Target sequence: MEVFEAILALGANLGNPEDTFKKALKFIERDIGEILAVSRYYITAPLNPPDIKEQNDFLNAALSCRTSLPPKKLLTTVLDIEEKLGRKREESVKWGPRVIDIDIISIDNLIINEPGLSVPHPELHHRDFVLVPLKEIKPDFIHPELGLTVDEMLDALNKQGSQLFVKKSLSR

Starting nanobody (VHH) sequence: QVQLQESGGGLVQPGGSLRLSCAASGDISSLRIMGWYRQSPGKQRELVATITIRGITSHVYSVKGRFTISRENAKNAWYLQMNSLKPEDTGVYYCHARTRTLIESWGQGTQVTVSS

In silico complex, binder last:
């Protein structure tokens, strides 16, 4: 059975995101594999549409884990965890909003482009709220397509005048 | 300015092997990551494999274990060894290089056809 190191990104802005992350980490360790590192939790600005200004700030983090799940099974397992966390009993709504986003950022140095599964995540290099926690847990990460370090990707965002979302980290 | 030239394409039966070569000339000191893309009929160009100047390699999952990218520092060349070829590997293969500032250079492409 082949073993991978996967990097996952967490995001949440509903309810109590810290409690949601704690539950997510338990499910990830149970269903995906051993957690090797977890970043600090970062408070980040939401991606608000122009006509909706009431979203709370997000909590974002990154983690690395060791898994024997093949990439497609990793994806379905991540989606199952999101569903479990988003299906609160009091919300018995068929298509209610998700409480947490869990994104697959990378799986070793693999490149995957299949329906529903793109690795590394196609927006990785555009999102400071992914790059900042990623640098914390994997400072030697190099983008397998771009050949850039995390610092180089962050510098590119600054030089392009891109919106930055990370505000601060919570203490450990 | 960097110029790239591919060689090694051709017609091969399923299960066969080919080795693609890319030679780089010009301002090669600026290159950061080198690789291969392919384009199958009716599809978009896709990344196949990359290698950094430090030798770190990446491969698209569908070719893992069958294709190996390598480079030869002294000759400013990199290679794609393609083993256990399948009909779905058919396409035009382009060598590619990218600088630290994300400036891209492309070869003209070489046809690989896997057919019985």
């Amino acid at each position: 059975m082949e073993v991978f190191e996967a990097i996952l990104a967490l995001g949440a802005n509903l309810g109590n995101p810290e409690d949601t992350f704690k539950k997510a980490l338990k499910f990830i360790e149970r269903d995906i594999g051993e957690i090797l590192a977890v970043s600090r939790y970062y408070i980040t600005a939401p991606l608000n549409p122009p006509d909706i200004k009431e979203q709370n700030d997000f909590l974002n983090a990154a983690l690395s884990c060791r898994t024997s799940l093949p990439p497609k099974k990793l994806l379905t397992t991540v989606l199952d965890i999101e569903e479990k966390l988003g299906r609160k009993r009091e919300e018995s709504v068929k298509w209610g909003p998700r409480v947490i986003d869990i994104d697959i950022i990378s799986i070793d140095n693999l490149i995957i482009n299949e329906p529903g599964l793109s690795v590394p995540h196609p927006e990785l290099h555009h999102r400071d709220f992914v790059l900042v926690p990623l640098k914390e847990i994997k400072p030697d990460f190099i983008h397998p397509e771009l050949g850039l370090t995390v610092d180089e990707m962050l510098d590119a965002l600054n030089k392009q005048g891109s919106q930055l979302f990370v505000k601060k980290s919570l203490s450990r | 300015q960097v110029q790239l030239q591919e060689s090694g394409g051709g017609l091969v039966q399923p299960g066969g092997s080919l080795r693609l070569s890319c030679a780089a000339s010009g301002d090669i000191s600026s290159l950061r990551i080198m690789g291969w893309y392919r384009q199958s009929p009716g599809k978009q160009r896709e990344l196949v494999a990359t290698i950094t100047i430090r030798g770190i390699t990446s491969h698209v999952y569908s070719v893992k274990g069958r294709f190996t990218i390598s480079r030869e520092n002294a000759k400013n060349a990199w290679y794609l060894q393609m083993n256990s070829l399948k009909p779905e590997d058919t396409g035009v293969y382009y060598c590619h290089a990218r600088t630290r500032t994300l400036i891209e250079s492309w070869g003209q492409g070489t046809q690989v056809t896997v057919s019985s």

The target is a bacterial 2-amino-4-hydroxy-6-hydroxymethyldihydropteridine pyrophosphokinase. The site spans a strand carrying I111 and I112, the preceding loop residues N109 and L110, a loop from I142 to T149, and a helix carrying E152. Both chains are numbered sequentially, so nanobody positions follow no antibody scheme.

Binder H59 and Y61 pair with target I111 through backbone hydrogen bonds, and binder K64 forms a salt bridge with target E2. Binder I33, R98 and L102 lie against the target's L146 to L148 stretch, while binder R32 and R100 form salt bridges with target E152. Every structure and binding outcome here is computed, and nothing has been measured.

Each mutant is made from and compared with the current lead, initially the starting nanobody. Edited residues always belong to the binder.

## Mutant 1: S58->D, H59->Y, L102->F

S58 hydrogen-bonds to the backbone of target N109, H59 pairs with target I111, and L102 rests on target L148. Replacing all three is predicted to impair binding severely. No reliable complex emerges, so the edits cannot be judged separately.

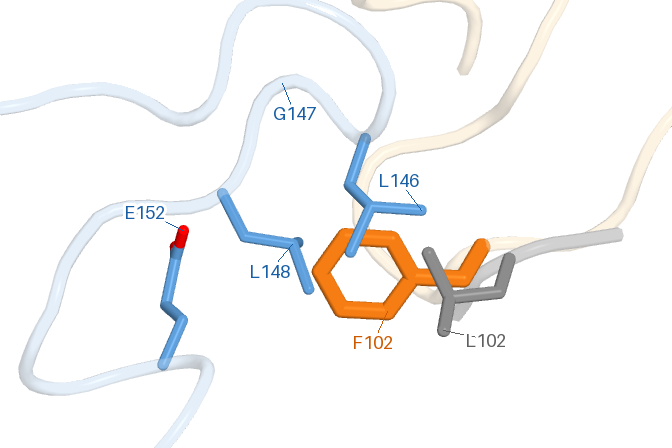
L102->F overlaid on the lead's pose, with the old side chain gray, the new one orange, and target L146, G147, L148 and E152 blue. Throughout, dashed lines are the polar contacts of just the one model drawn; a bond that most other predictions lack is treated as absent in the text.

## Mutant 2: R98->G

In CDR3, R98 lies against target L146. Glycine here is predicted to impair binding greatly, leaving the nanobody's placement uncertain. Arginine's long hydrocarbon stem can cover a leucine, whereas glycine offers no side chain and may also loosen the CDR.

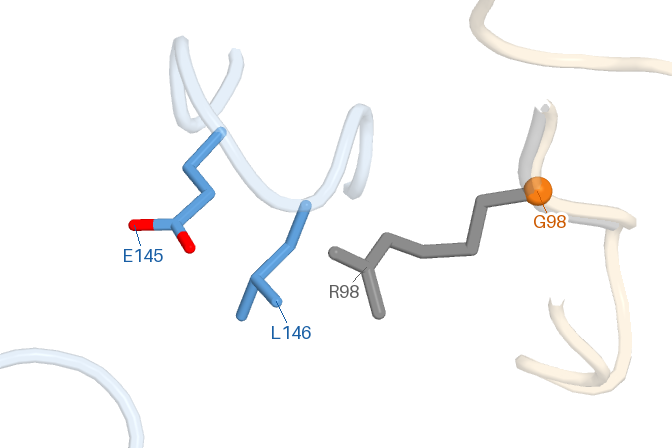
R98->G overlaid on the lead's pose, beside target E145 and L146.

## Mutant 3: R32->Y

R32, in CDR1, forms a salt bridge with target E152 and a hydrogen bond to the backbone of target G147. The edit is predicted to impair binding sharply. The new contacts are uncertain, but neutral tyrosine cannot supply the charge that complements E152, which is a likely cause.

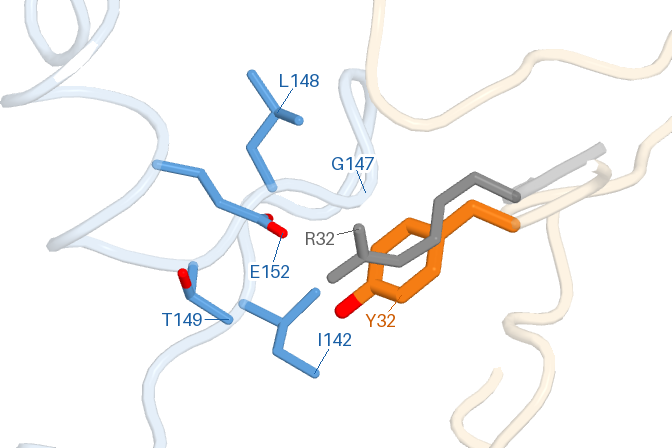
R32->Y near target G147, T149 and E152.

## Mutant 4: R32->Y, I33->L, S58->H

Besides R32, this mutant changes I33, which sits on target L146 and G147, and S58, which meets target N109 and I111. It is predicted to impair binding heavily and has no dependable bound arrangement. R32->Y does similar damage alone, so little can be learned about its companions.

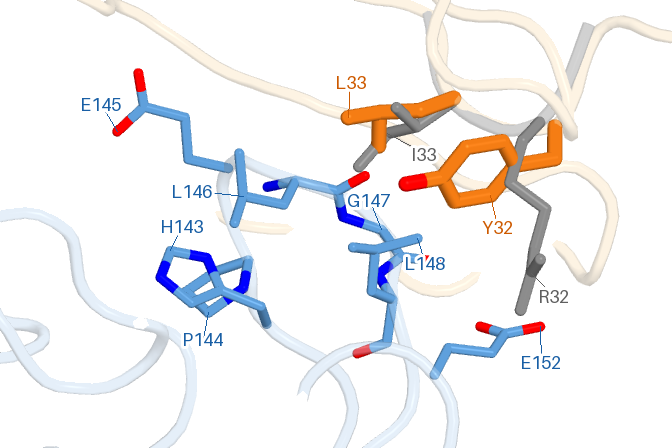
I33->L and R32->Y overlaid on the lead's pose, with target H143 to L148 and E152.

## Mutant 5: R32->L, T50->Y, L102->I

R32 pairs with target E152, T50 hydrogen-bonds to the backbone of target P144, and L102 touches target L148. Together the edits are predicted to impair binding severely. Without a trustworthy structure, the lost charge at 32 and crowding by tyrosine at 50 remain only plausible explanations.

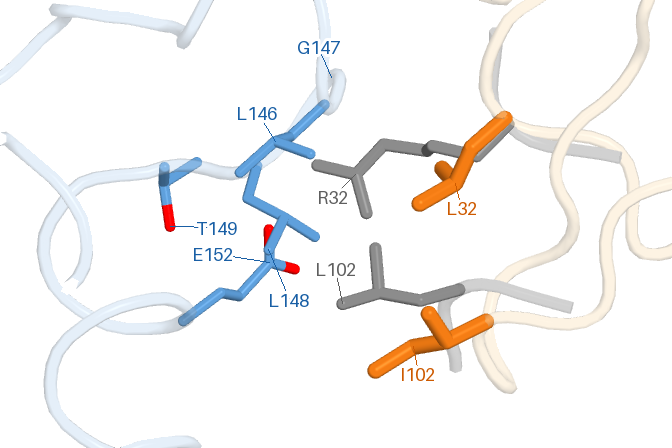
R32->L and L102->I overlaid on the lead's pose, near target L146 to T149 and E152.

## Mutant 6: I33->L

I33 contacts target L146 and G147, and leucine has the same size with different branching. The swap is predicted to impair binding. L33 keeps those contacts and also reaches target E145, but binder R32 loses its hydrogen bond to target G147. That loss may outweigh the added packing.

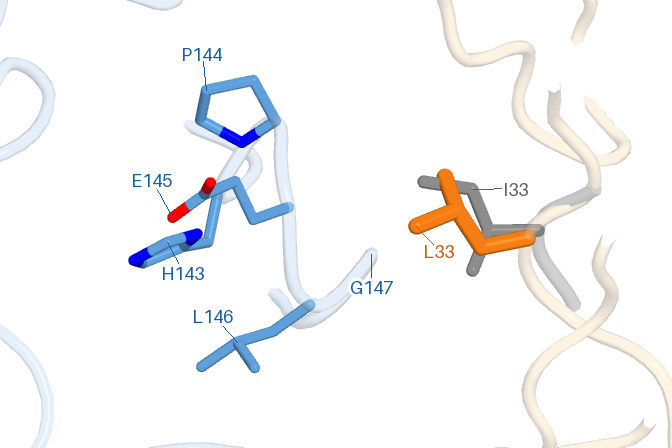
I33->L against target H143 to G147.

## Mutant 7: R32->Y, T57->Y, L102->I

T57 only grazes target N109, while R32 and L102 engage target E152 and L148, respectively. The combination is predicted to impair binding greatly, with no clear docking position. Losing R32 could again be enough to account for the result.

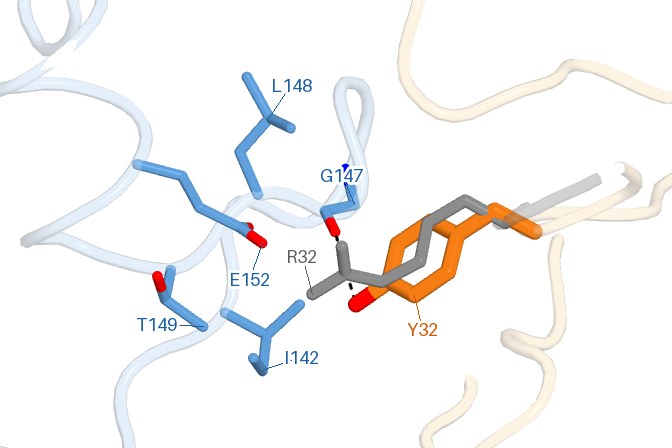
R32->Y with target I142, G147 to T149 and E152.

## Mutant 8: S58->K, H59->L, R98->N

S58 and H59 bond to the backbone of target N109 and I111, and R98 covers target L146. These edits are predicted to impair binding strongly, and the modelled complex is unreliable. The strand and loop contacts may both be disturbed, though no single edit can be blamed.

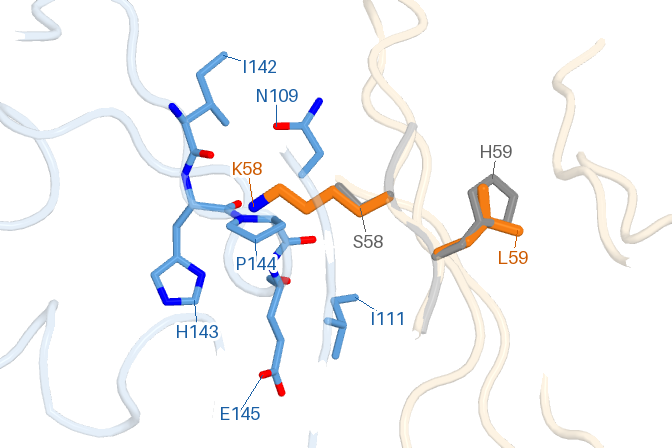
S58->K and H59->L overlaid on the lead's pose, near target N109, I111 and I142 to E145.

## Mutant 9: T52->N

T52, in CDR2, has no consistent contact with the target. Asparagine in its place is predicted to impair binding. N52 just brushes target I142, and binder R100 now sits near target K159. Repulsion between those positive charges may contribute, with little new packing to offset it.

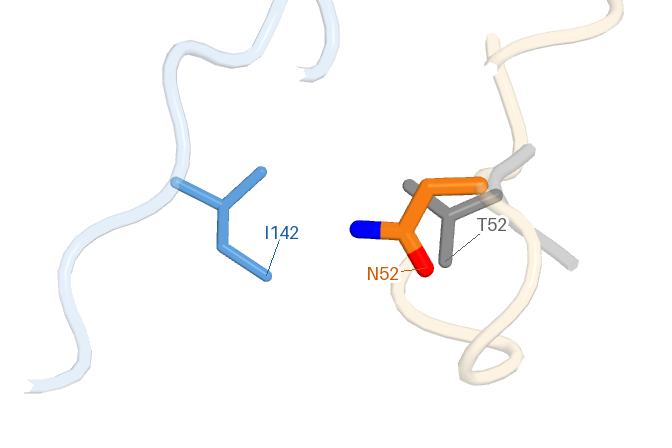
T52->N beside target I142.

## Mutant 10: I33->K

This edit puts a charge where I33 meets target L146 and G147. It is predicted to impair binding drastically. No convincing complex forms in the model, probably because lysine's charged tip is costly to bury against a largely nonpolar patch.

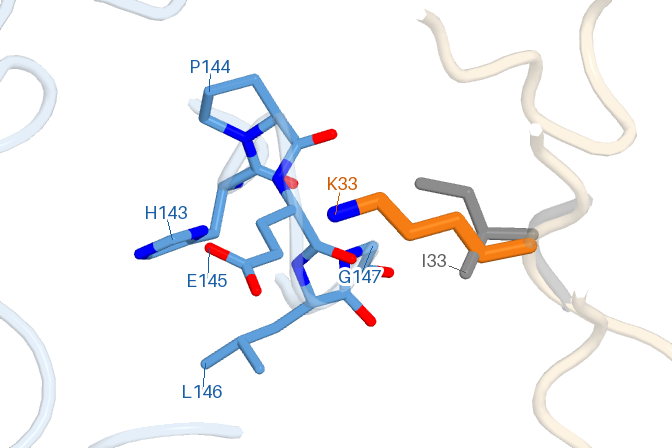
I33->K overlaid on the lead's pose, facing target H143 to G147.

## Mutant 11: S58->V

S58 nestles against target N109 and I111 and hydrogen-bonds to the N109 backbone. Valine is predicted to impair binding severely, leaving the bound geometry unresolved. It removes the hydroxyl and adds a branch, which suggests that this spot depends on serine's hydrogen bond, its small size or both.

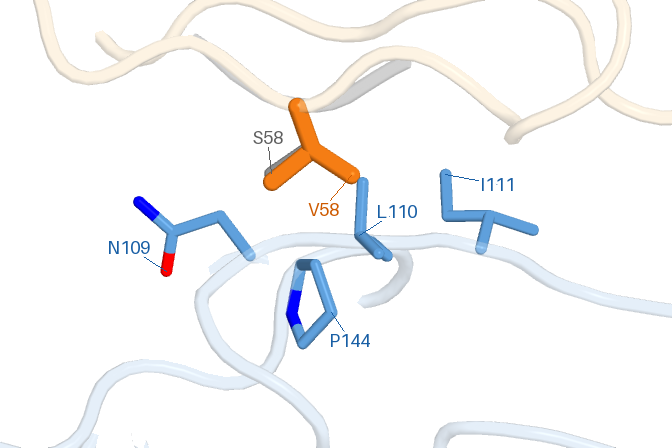
S58->V overlaid on the lead's pose, with target N109 to I111 and P144.

## Mutant 12: T57->R, S58->F, L102->R

T57 skims target N109, S58 bonds to it, and L102 lies on target L148. This set is predicted to impair binding greatly and yields no contacts that can be trusted. A bulky ring at 58 and a charge facing L148 are both possible causes.

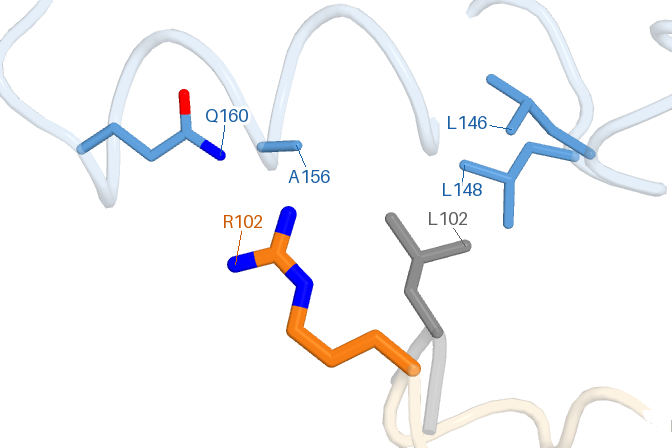
L102->R overlaid on the lead's pose, near target L146, L148, A156 and Q160.

## Mutant 13: S58->N, R98->G, L102->K

The original residues touch target N109, L146 and L148, respectively. Changing them is predicted to impair binding heavily, and the nanobody has no well-defined placement. R98->G alone has a comparable effect, so the other edits cannot be assessed.

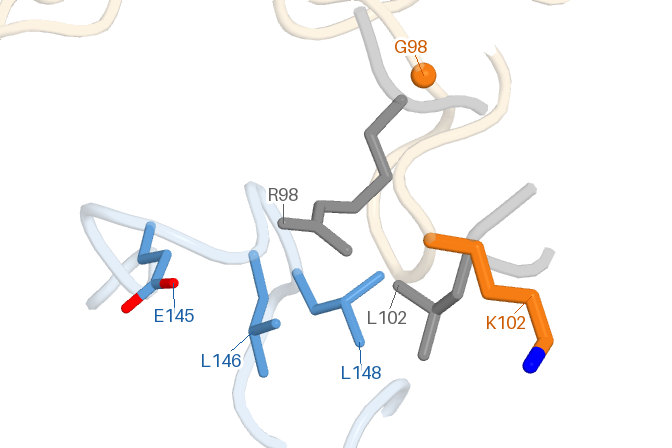
L102->K and R98->G overlaid on the lead's pose, by target E145, L146 and L148.

## Mutant 14: M34->E, T52->N, T57->P

Neither M34 nor T52 contacts the target consistently, and T57 lightly touches target N109. The trio is predicted to improve binding, and this mutant replaces the starting nanobody as the current lead.

Binder N52 and R54 now both pack against target I142, although binder R32 loses its bond to target G147. E34 makes no stable contact and P57 remains peripheral. Since T52->N is unfavorable alone, its effect appears to depend on its companions. Proline might stiffen CDR2 in a shape that reaches I142, but no mutant isolates that contribution.

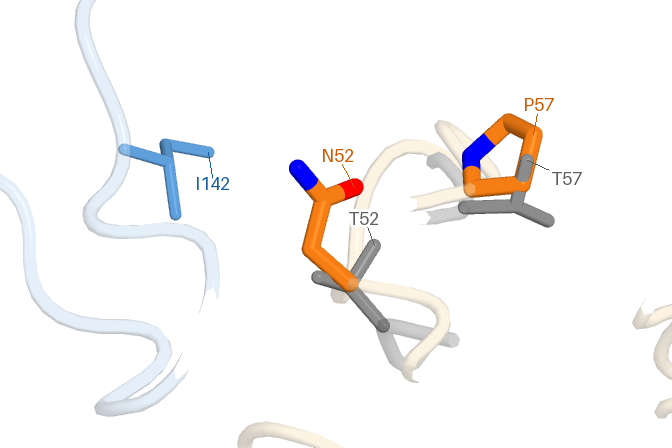
T52->N and T57->P with target I142.

## Mutant 15: I53->F

I53 lies between binder N52 and R54 but has no lasting target contact itself. Phenylalanine is predicted to improve binding and is carried forward in the current lead. F53 packs against target I142, so the larger ring probably reaches hydrophobic surface that isoleucine leaves uncovered.

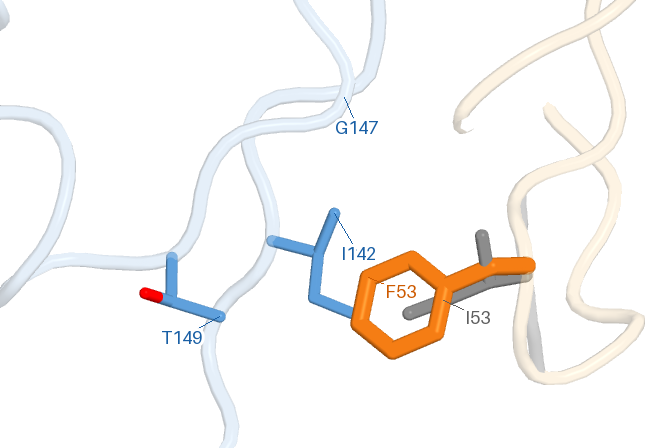
I53->F near target I142, G147 and T149.

## Mutant 16: I33->L

In the current lead, I33 still rests on target L146 and G147. This time leucine is predicted to leave binding about the same, and it is not kept. L33 again adds contact with target E145, and binder F53 reaches target T149. The hydrogen bond from binder R32 that this edit costs in mutant 6 is already absent, which may explain why the penalty disappears.

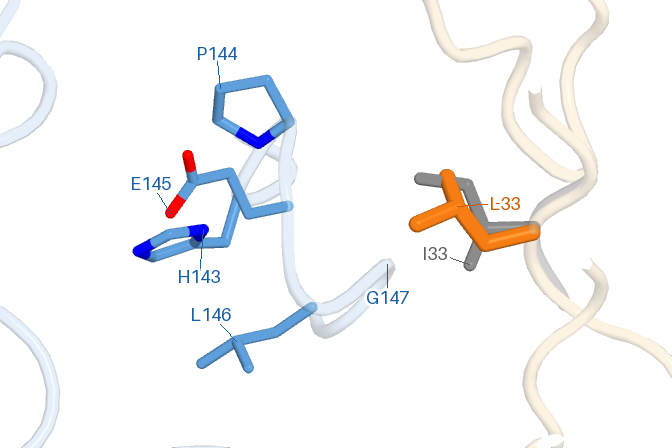
I33->L beside target E145, L146 and G147.

## Mutant 17: I33->L, R54->V, I56->T

I33 meets target L146 and G147, R54 lies on target I142, and I56 grazes target N109. Jointly, the edits are predicted to improve binding, and all three enter the current lead.

L33 gains target E145 and binder F53 gains target T149, while V54 and T56 only brush target I142 and N109. The same gains appear in mutant 16 without benefit, pointing to R54->V, I56->T or their interplay with L33. The contacts do not explain the improvement.

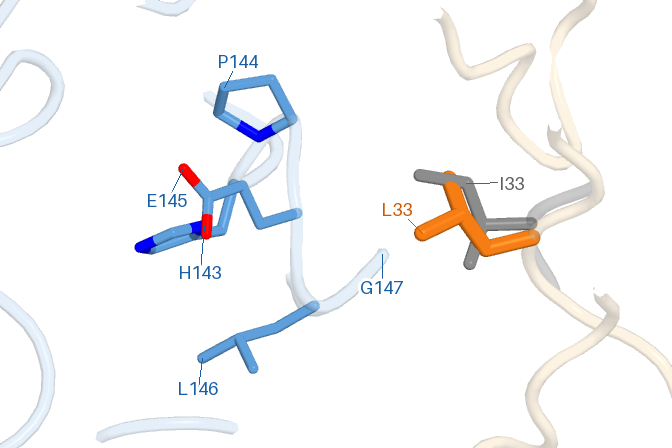
I33->L alongside target H143 to G147.

## Mutant 18: L33->V, P57->R, R98->D

L33 covers target E145 to G147, and P57 skims target N109. R98 rests on target L146 and, in this lead, hydrogen-bonds to the backbone of target E145. The mutant is predicted to impair binding severely and is discarded. It gives no credible complex, but aspartate at 98 could both lose the packing and repel E145. The other edits may also contribute.

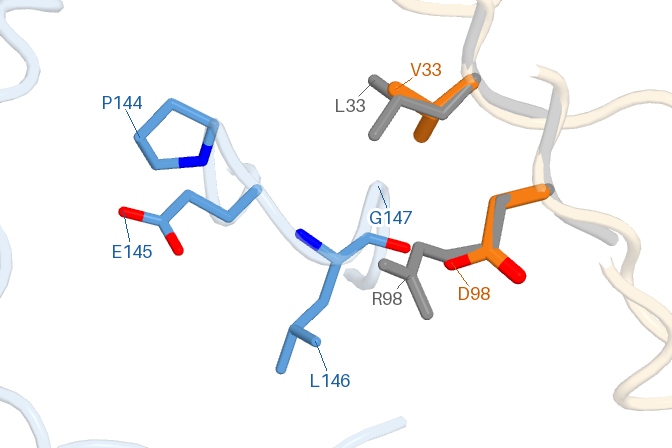
L33->V and R98->D overlaid on the lead's pose, with target P144 to G147.

## The resulting design

Mutant 17 is the best design overall. Its accumulated edits, I33->L, M34->E, T52->N, I53->F, R54->V, I56->T and T57->P, are together predicted to improve binding greatly over the start.

Final sequence: QVQLQESGGGLVQPGGSLRLSCAASGDISSLRLEGWYRQSPGKQRELVATINFVGTPSHVYSVKGRFTISRENAKNAWYLQMNSLKPEDTGVYYCHARTRTLIESWGQGTQVTVSS

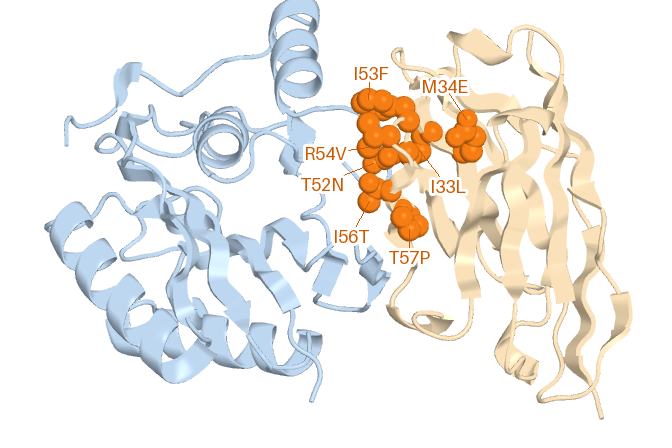
The final complex, with the target pale blue, the binder pale orange, and side chains that differ from the start as orange spheres.

## What this target wants

The predictions favor preserving the binder's hold on both the strand and the loop. At the strand, binder H59 and Y61 pair with the backbone of target I111, supported by packing from binder L47, V60 and Y61 and the salt bridge from binder K64 to target E2. Position 58 appears to need a small hydrogen-bonding side chain, as serine provides.

Along the loop and helix, the favored binder keeps arginine at 32 for target E152 and arginine at 98 for target E145 and L146. Position 33 suits isoleucine or, depending on context, leucine. Binder T50 bonds to target P144 and binder L102 covers target L146 and L148, though neither is edited alone.

The predicted gains center on CDR2 near target I142, most clearly with an aromatic ring at 53. The models disfavor replacing R32 or R98, putting a charge at 33, or trading serine at 58 for something bulkier. They favor keeping those contacts while varying the lightly engaged positions around them, where an edit that is unfavorable alone can belong to a better combination.